# Side-chain changes in an antibody Fv against phosphoribosylpyrophosphate synthetase

## The starting design and how it sat

The starting design was an antibody Fv of 226 residues, modelled with loops from both chains resting against its target, a phosphoribosylpyrophosphate synthetase from Chitinophagaceae. None of these binders was made or assayed, so all structures and binding effects are predictions. Residues are numbered sequentially along each chain, not by an antibody scheme.

Target: MQQNEMNTLSEVLENLKNRSCDVEFLWNENSLVAGGKNYEPQSLQIIKTYRFEGDSNPDDSAILYVLKTNDGVIGYSLDSYGANLNYDEAYNNFIRQIPISGHNEQLKFEL

Starting design: VH: QVQLVQSGAEVKKPGASVKVSCKAFGYNFTNTRIHWVRQAPGQGLEWVGWIRIIAGKTNYAQKFQGRVTMTRDTSISTAYMELSRLRSDDTAVYYCARSLPKGIILDIWGQGTMVTVSS VL: DIQMTQSPSSVSASVGDRVTIACRASESSNNYLNWYQQRPGKAPQLLIYATKKLQSGVPSRFSGSGSGTDFTLTINSLQPEDFATYYCQQYGESQNTFGGGTKLEIK

In CDR-H1, heavy-chain Asn28 and Asn31 hydrogen-bonded to target Asp60, while heavy-chain Arg33 formed a salt bridge with target Glu24. In CDR-H2, heavy-chain Arg52 paired with the same glutamate, and heavy-chain Ile54 lay against Leu9 and Leu13 on a target helix. CDR-H3 placed heavy-chain Pro101 and Lys102 along the target strand containing Leu78, Asp79 and Ser80. The light chain met the target loop from Leu26 to Asn30.

Each design was compared with the parent sequence, meaning the best design up to that point.

## Design 1: heavy-chain I54V

Heavy-chain I54V was predicted to leave binding about the same, and the parent sequence was kept. Valine touched target Leu9 and Leu13 just as isoleucine had. Both side chains are hydrophobic and β-branched, so isoleucine's extra carbon apparently added little.

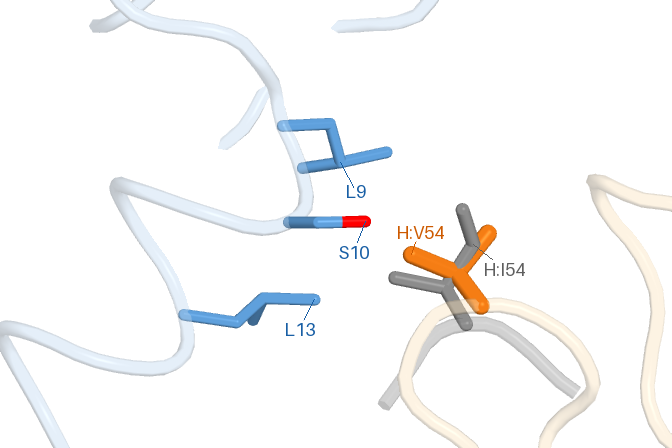
Heavy-chain I54V, with the old side chain in gray, the new one in orange, and target Leu9, Ser10 and Leu13 in blue. Only one of the repeated predictions is pictured each time, with dashes for its possible hydrogen bonds; a bond that most other predictions lack is treated as absent in the text.

## Design 2: heavy-chain K102I

Heavy-chain K102I was far inferior by the score and was dropped. Lysine had formed a salt bridge with target Asp79, lain against target Trp27, Asp88 and Tyr91, and made backbone-to-backbone hydrogen bonds with target Trp27 and Leu78. The isoleucine design could not be placed reliably on the target. Losing a positive charge beside acidic residues was a plausible cause.

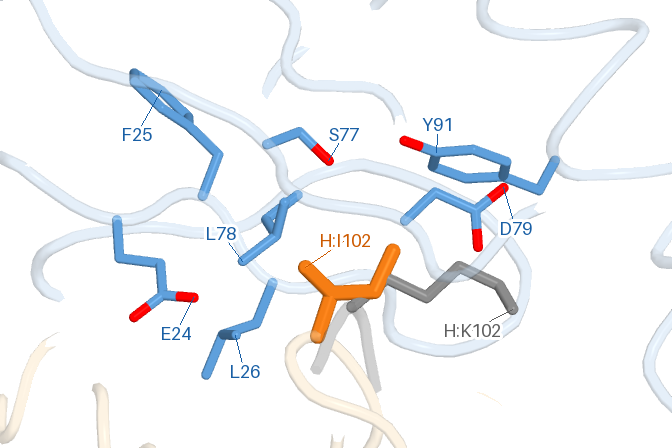
Heavy-chain K102I laid onto the parent's pose, near target Leu78, Asp79 and Tyr91.

## Design 3: heavy-chain K102Y

With heavy-chain K102Y, the Fv was expected to be a much weaker binder, so lysine stayed. No trustworthy binding arrangement emerged. Tyrosine can donate a hydrogen bond, but its neutral ring presumably could not replace the salt bridge to target Asp79.

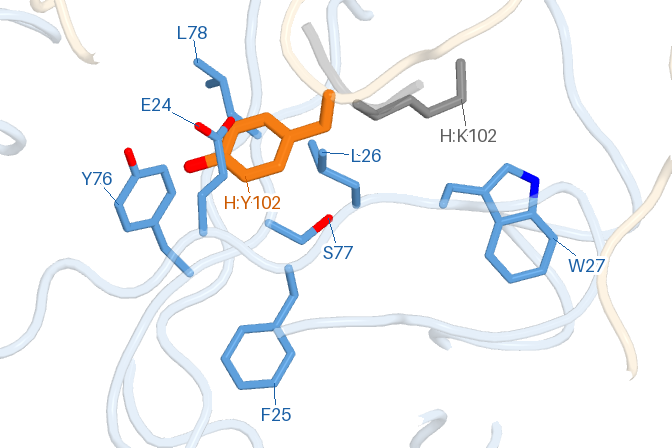
Heavy-chain K102Y superimposed on the parent's pose, beside target Leu26, Trp27 and Leu78.

## Design 4: heavy-chain K102W

Heavy-chain K102W was predicted to weaken binding greatly and was set aside. Lysine's aromatic neighbours, target Trp27 and Tyr91, might seem good partners for an indole, yet the modelled complex became uncertain. Tryptophan probably lacked the charge and flexibility that suited this site.

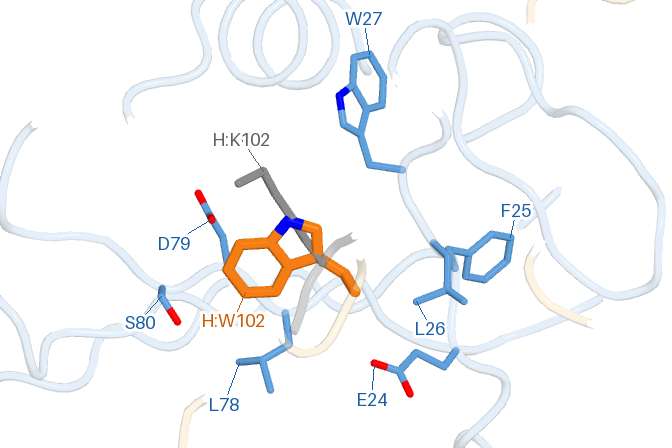
Heavy-chain K102W overlaid on the parent's pose, with target Trp27, Leu78 and Asp79.

## Design 5: heavy-chain I54P

The score placed heavy-chain I54P far below the parent sequence, which was retained. Isoleucine had rested on target Leu9 and Leu13, whereas the proline design had no dependable placement. Proline restricts the backbone and removes an amide hydrogen, so it may have distorted CDR-H2.

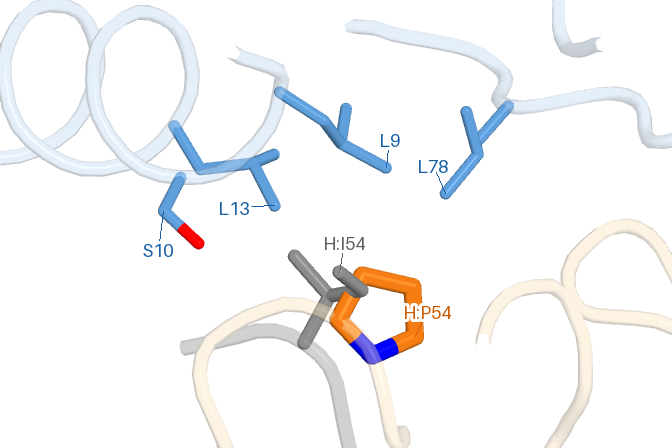
Heavy-chain I54P near target Leu9, Leu13 and Leu78.

## Design 6: light-chain N31T

Light-chain N31T was roughly level with the parent sequence by the score and was not adopted. In CDR-L1, asparagine had leaned on target Asn28 and hydrogen-bonded to it, while threonine only grazed target Asn30. That hydrogen bond seemed to be worth little, perhaps because water could satisfy the same groups.

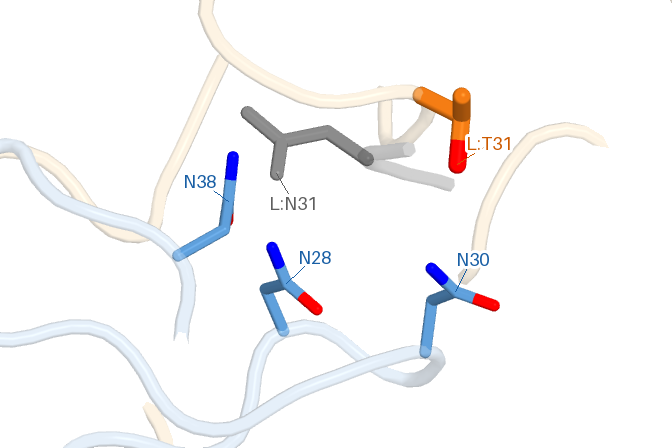
Light-chain N31T with target Asn28, Asn30 and Asn38.

## Design 7: light-chain Y32F

Light-chain Y32F was predicted to strengthen binding, and this design became the parent sequence. The CDR-L1 ring lay against target Glu29 and Asn30 with or without its hydroxyl. Elsewhere, heavy-chain Ile54 lost contact with target Leu13. These contacts did not explain the gain, although removing a poorly paired hydroxyl can lower the cost of burying a ring.

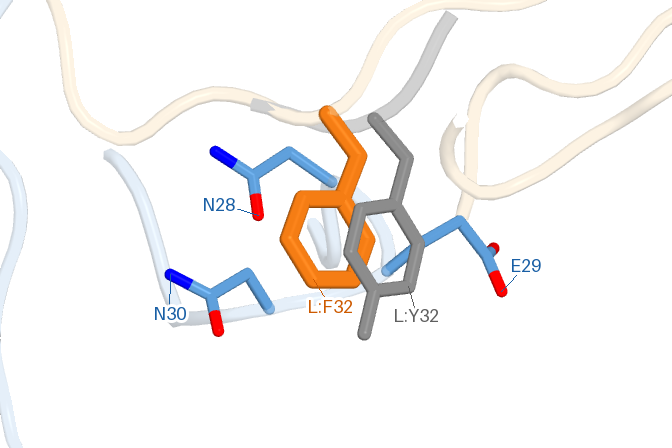
Light-chain Y32F beside target Asn28, Glu29 and Asn30.

## Design 8: heavy-chain I54M

Heavy-chain I54M gave a design far inferior by the score, and it was discarded. Methionine kept the contact with target Leu9 and reached target Ala62. Heavy-chain Asn28 and Asn31 gained hydrogen bonds to the backbone of target Asp59, but heavy-chain Lys57 lost a salt bridge with target Glu24. Taken with valine and proline, this suggested that position 54 preferred a compact, β-branched side chain.

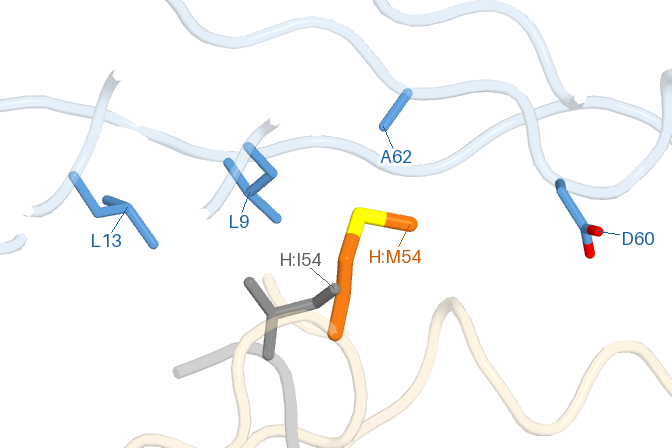
Heavy-chain I54M among target Leu9, Leu13, Asp60 and Ala62.

## Design 9: heavy-chain N31L

The design carrying heavy-chain N31L was expected to be a stronger binder, and the change joined light-chain Y32F in the parent sequence. Asparagine had hydrogen-bonded to the backbone of target Asp60 and touched target Ser80. Leucine gave up that bond and nestled among target Met6, Asp60, Ala62 and Ser80.

Heavy-chain Ile54 and Ala55 also regained contact with target Leu13, although heavy-chain Lys57 lost its salt bridge to target Glu24. Broader nonpolar packing probably outweighed the polar losses.

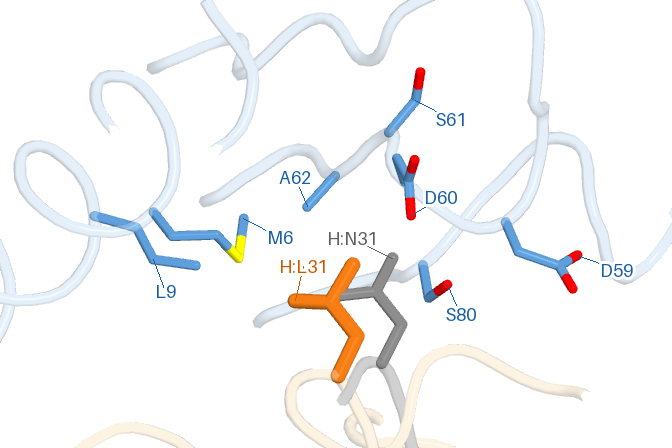
Heavy-chain N31L with target Met6, Asp60, Ala62 and Ser80.

## Design 10: heavy-chain K102E

A large loss of binding was predicted for heavy-chain K102E, which was not kept. In this parent sequence, lysine formed salt bridges with both Asp79 and Asp88 of the target. The glutamate design found no convincing position, consistent with repulsion between its carboxylate and those aspartates.

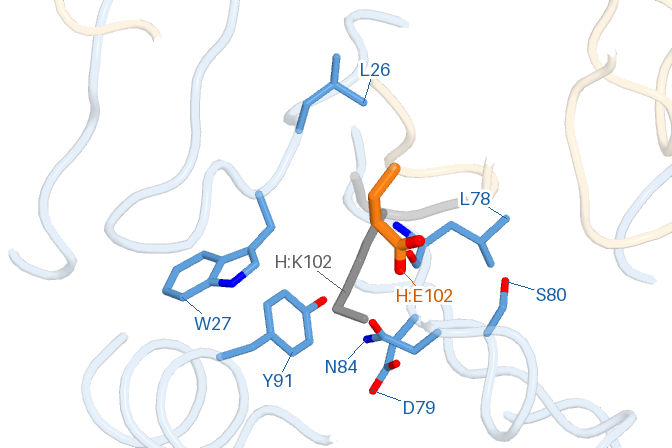
Heavy-chain K102E near target Trp27, Asp79 and Tyr91.

## Design 11: heavy-chain P101L

Heavy-chain P101L was superior by the score and was carried forward with the two earlier changes. Proline had touched target Leu78, Asp79 and Ser80, whereas leucine touched only Leu78. However, heavy-chain Leu100 now reached target Leu85, and heavy-chain Lys57 recovered its salt bridge with target Glu24. In exchange, heavy-chain Ala55 left target Leu13 and heavy-chain Lys102 lost its salt bridge with target Asp88.

Removing proline's constraint may have let CDR-H3 settle more favorably while keeping a hydrophobic partner for target Leu78.

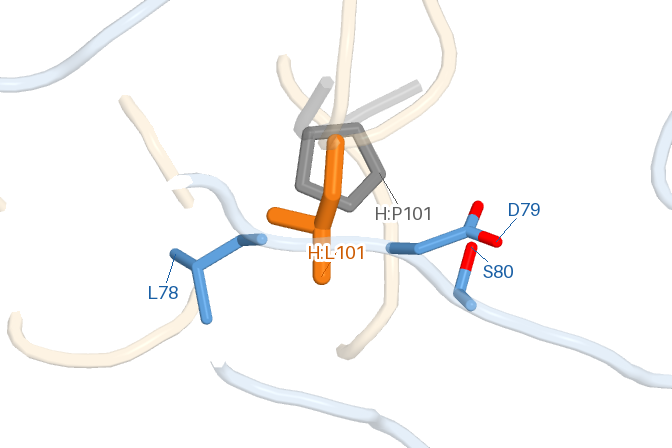
Heavy-chain P101L beside target Leu78, Asp79 and Ser80.

## Design 12: heavy-chain K102F

Heavy-chain K102F was expected to make a far weaker binder, leaving the parent sequence unchanged. Lysine had still paired with target Asp79 and lain against target Trp27 and Tyr91. The phenylalanine complex was too uncertain to read contacts from, but a nonpolar ring presumably offered that aspartate no comparable partner.

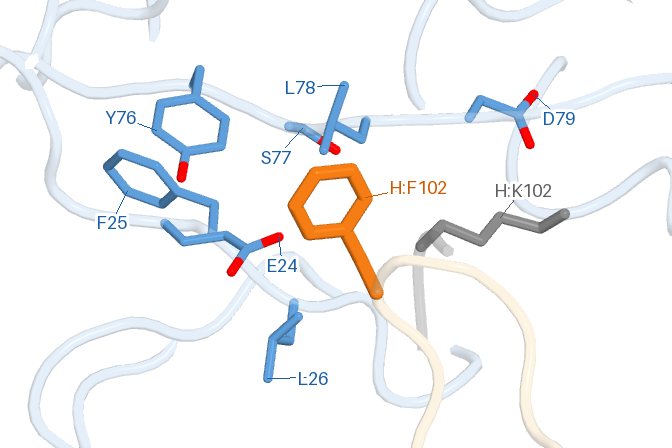
Heavy-chain K102F laid onto the parent's pose, with target Phe25, Leu78 and Asp79.

## Design 13: heavy-chain R52L

Heavy-chain R52L was predicted to weaken binding and was dropped. Arginine had combined a salt bridge to target Glu24, a hydrogen bond to target Tyr76 and contact with target Leu13. Leucine met only target Leu78, and heavy-chain Lys57 also lost its pairing with target Glu24. The new hydrophobic contact apparently could not repay the damage to this charged cluster.

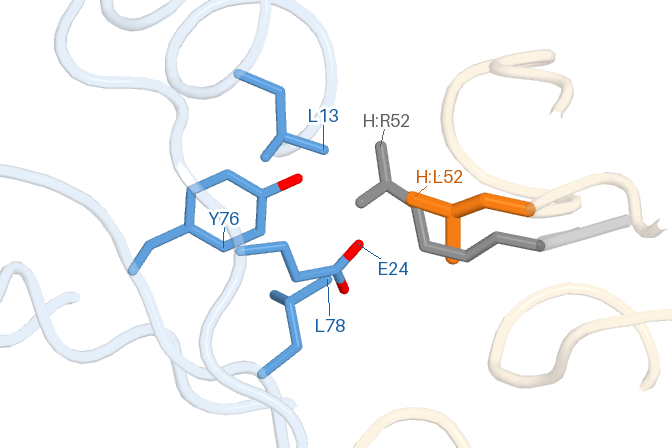
Heavy-chain R52L among target Leu13, Glu24, Tyr76 and Leu78.

## Design 14: light-chain E93N

Predicted binding was essentially unchanged by light-chain E93N, so glutamate remained. It had rested on target Gly35 and Gly36 from CDR-L3, while asparagine made no consistent target contact. Other interactions shifted: for example, light-chain Lys53 gained a salt bridge with target Glu29 as heavy-chain Lys57 lost its own with target Glu24. The gains and losses may have cancelled.

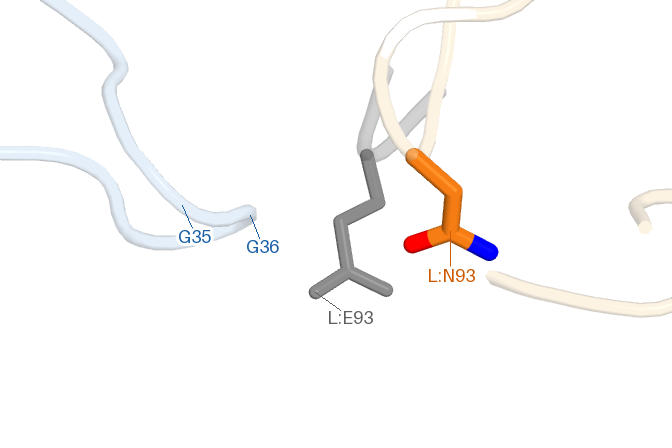
Light-chain E93N beside target Gly35 and Gly36.

## Design 15: heavy-chain L101Q

By the score, heavy-chain L101Q was far inferior, and leucine was retained. Glutamine still touched target Leu78, and heavy-chain Lys102 regained its salt bridge with target Asp88. However, heavy-chain Leu100 left target Leu85, and heavy-chain Lys57 no longer paired with target Glu24. Holding a polar amide against a leucine was probably costly.

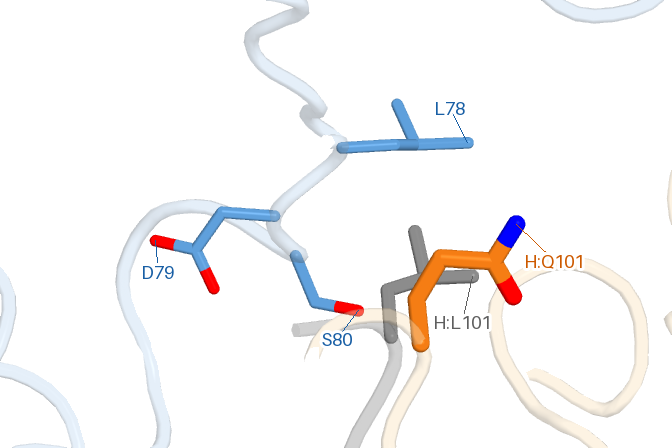
Heavy-chain L101Q with target Leu78, Asp79 and Ser80.

## Design 16: heavy-chain L101F

With heavy-chain L101F, the design was expected to be a weaker binder and was set aside. The ring kept contact with target Leu78 and added target Leu9, Asp79 and Ser80, but the backbone of heavy-chain Leu31 lost its hydrogen bond to target Ser80. Despite touching more of the target, phenylalanine may have crowded the site.

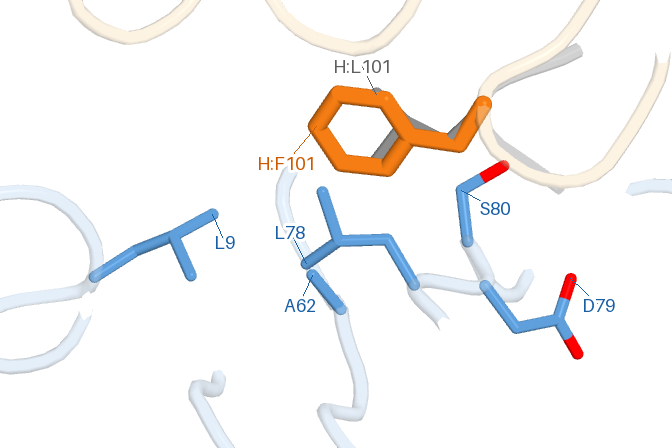
Heavy-chain L101F near target Leu9, Leu78, Asp79 and Ser80.

## Design 17: heavy-chain K102H

Heavy-chain K102H was predicted to weaken binding sharply and was not adopted. Histidine stayed against target Trp27 and Tyr91 and hydrogen-bonded to target Asp79 and Asp88. It lacked lysine's salt bridge and backbone bond to target Leu78, and heavy-chain Leu31 lost its backbone bond to target Ser80. Being shorter and mostly neutral, histidine likely shared the shortcoming of every replacement here: no positive charge on a long, flexible arm.

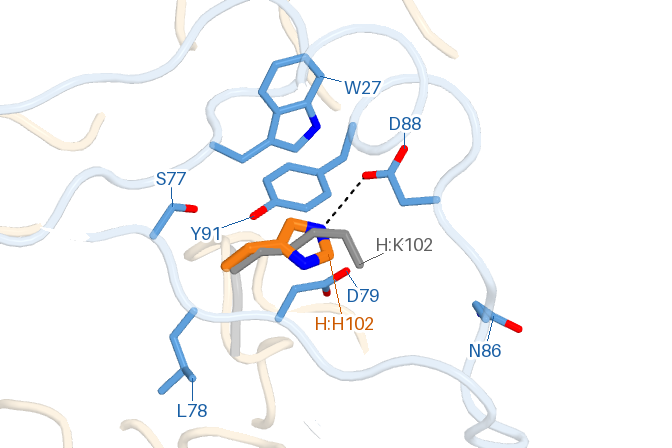
Heavy-chain K102H with target Trp27, Asp79, Asp88 and Tyr91.

## The final design: light-chain Y32F + heavy-chain N31L + heavy-chain P101L

Design 11 was the best overall. It was far superior to the starting design by the score, and its interface was modelled with confidence.

Final design: VH: QVQLVQSGAEVKKPGASVKVSCKAFGYNFTLTRIHWVRQAPGQGLEWVGWIRIIAGKTNYAQKFQGRVTMTRDTSISTAYMELSRLRSDDTAVYYCARSLLKGIILDIWGQGTMVTVSS VL: DIQMTQSPSSVSASVGDRVTIACRASESSNNFLNWYQQRPGKAPQLLIYATKKLQSGVPSRFSGSGSGTDFTLTINSLQPEDFATYYCQQYGESQNTFGGGTKLEIK

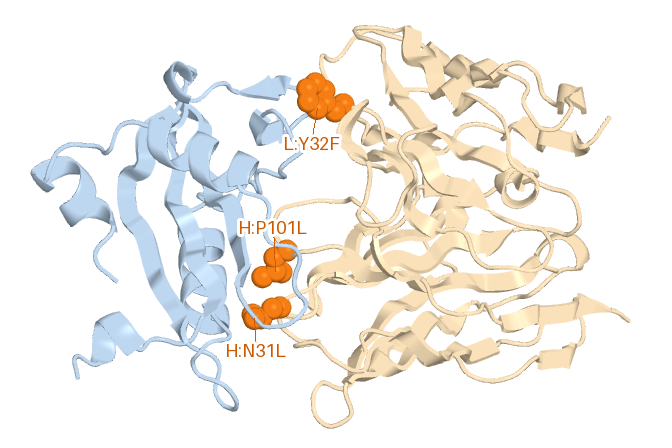
The whole final complex, with the target in pale blue, the binder in pale orange and the side chains that differ from the start as orange spheres.

## What this target wants from a binder

The predictions favored positive side chains facing the target's acidic patches. Heavy-chain Lys102, paired with target Asp79 and held by backbone hydrogen bonds, tolerated none of the replacements tried. Heavy-chain Arg52 was preferred over leucine at target Glu24, where heavy-chain Arg33 and Lys57 also formed salt bridges.

Around these charges, the predictions favored well-sized hydrophobic residues: leucine at heavy-chain positions 31 and 101, isoleucine or valine at heavy-chain position 54, and phenylalanine over tyrosine at light-chain position 32. Light-chain positions 31 and 93 each tolerated the one polar alternative tried.

The changes to avoid, by prediction, were neutral or acidic residues at heavy-chain position 102, proline or methionine at heavy-chain position 54, and glutamine or, less severely, phenylalanine at heavy-chain position 101. Matching charge and shape appeared to matter more than simply touching more of the target.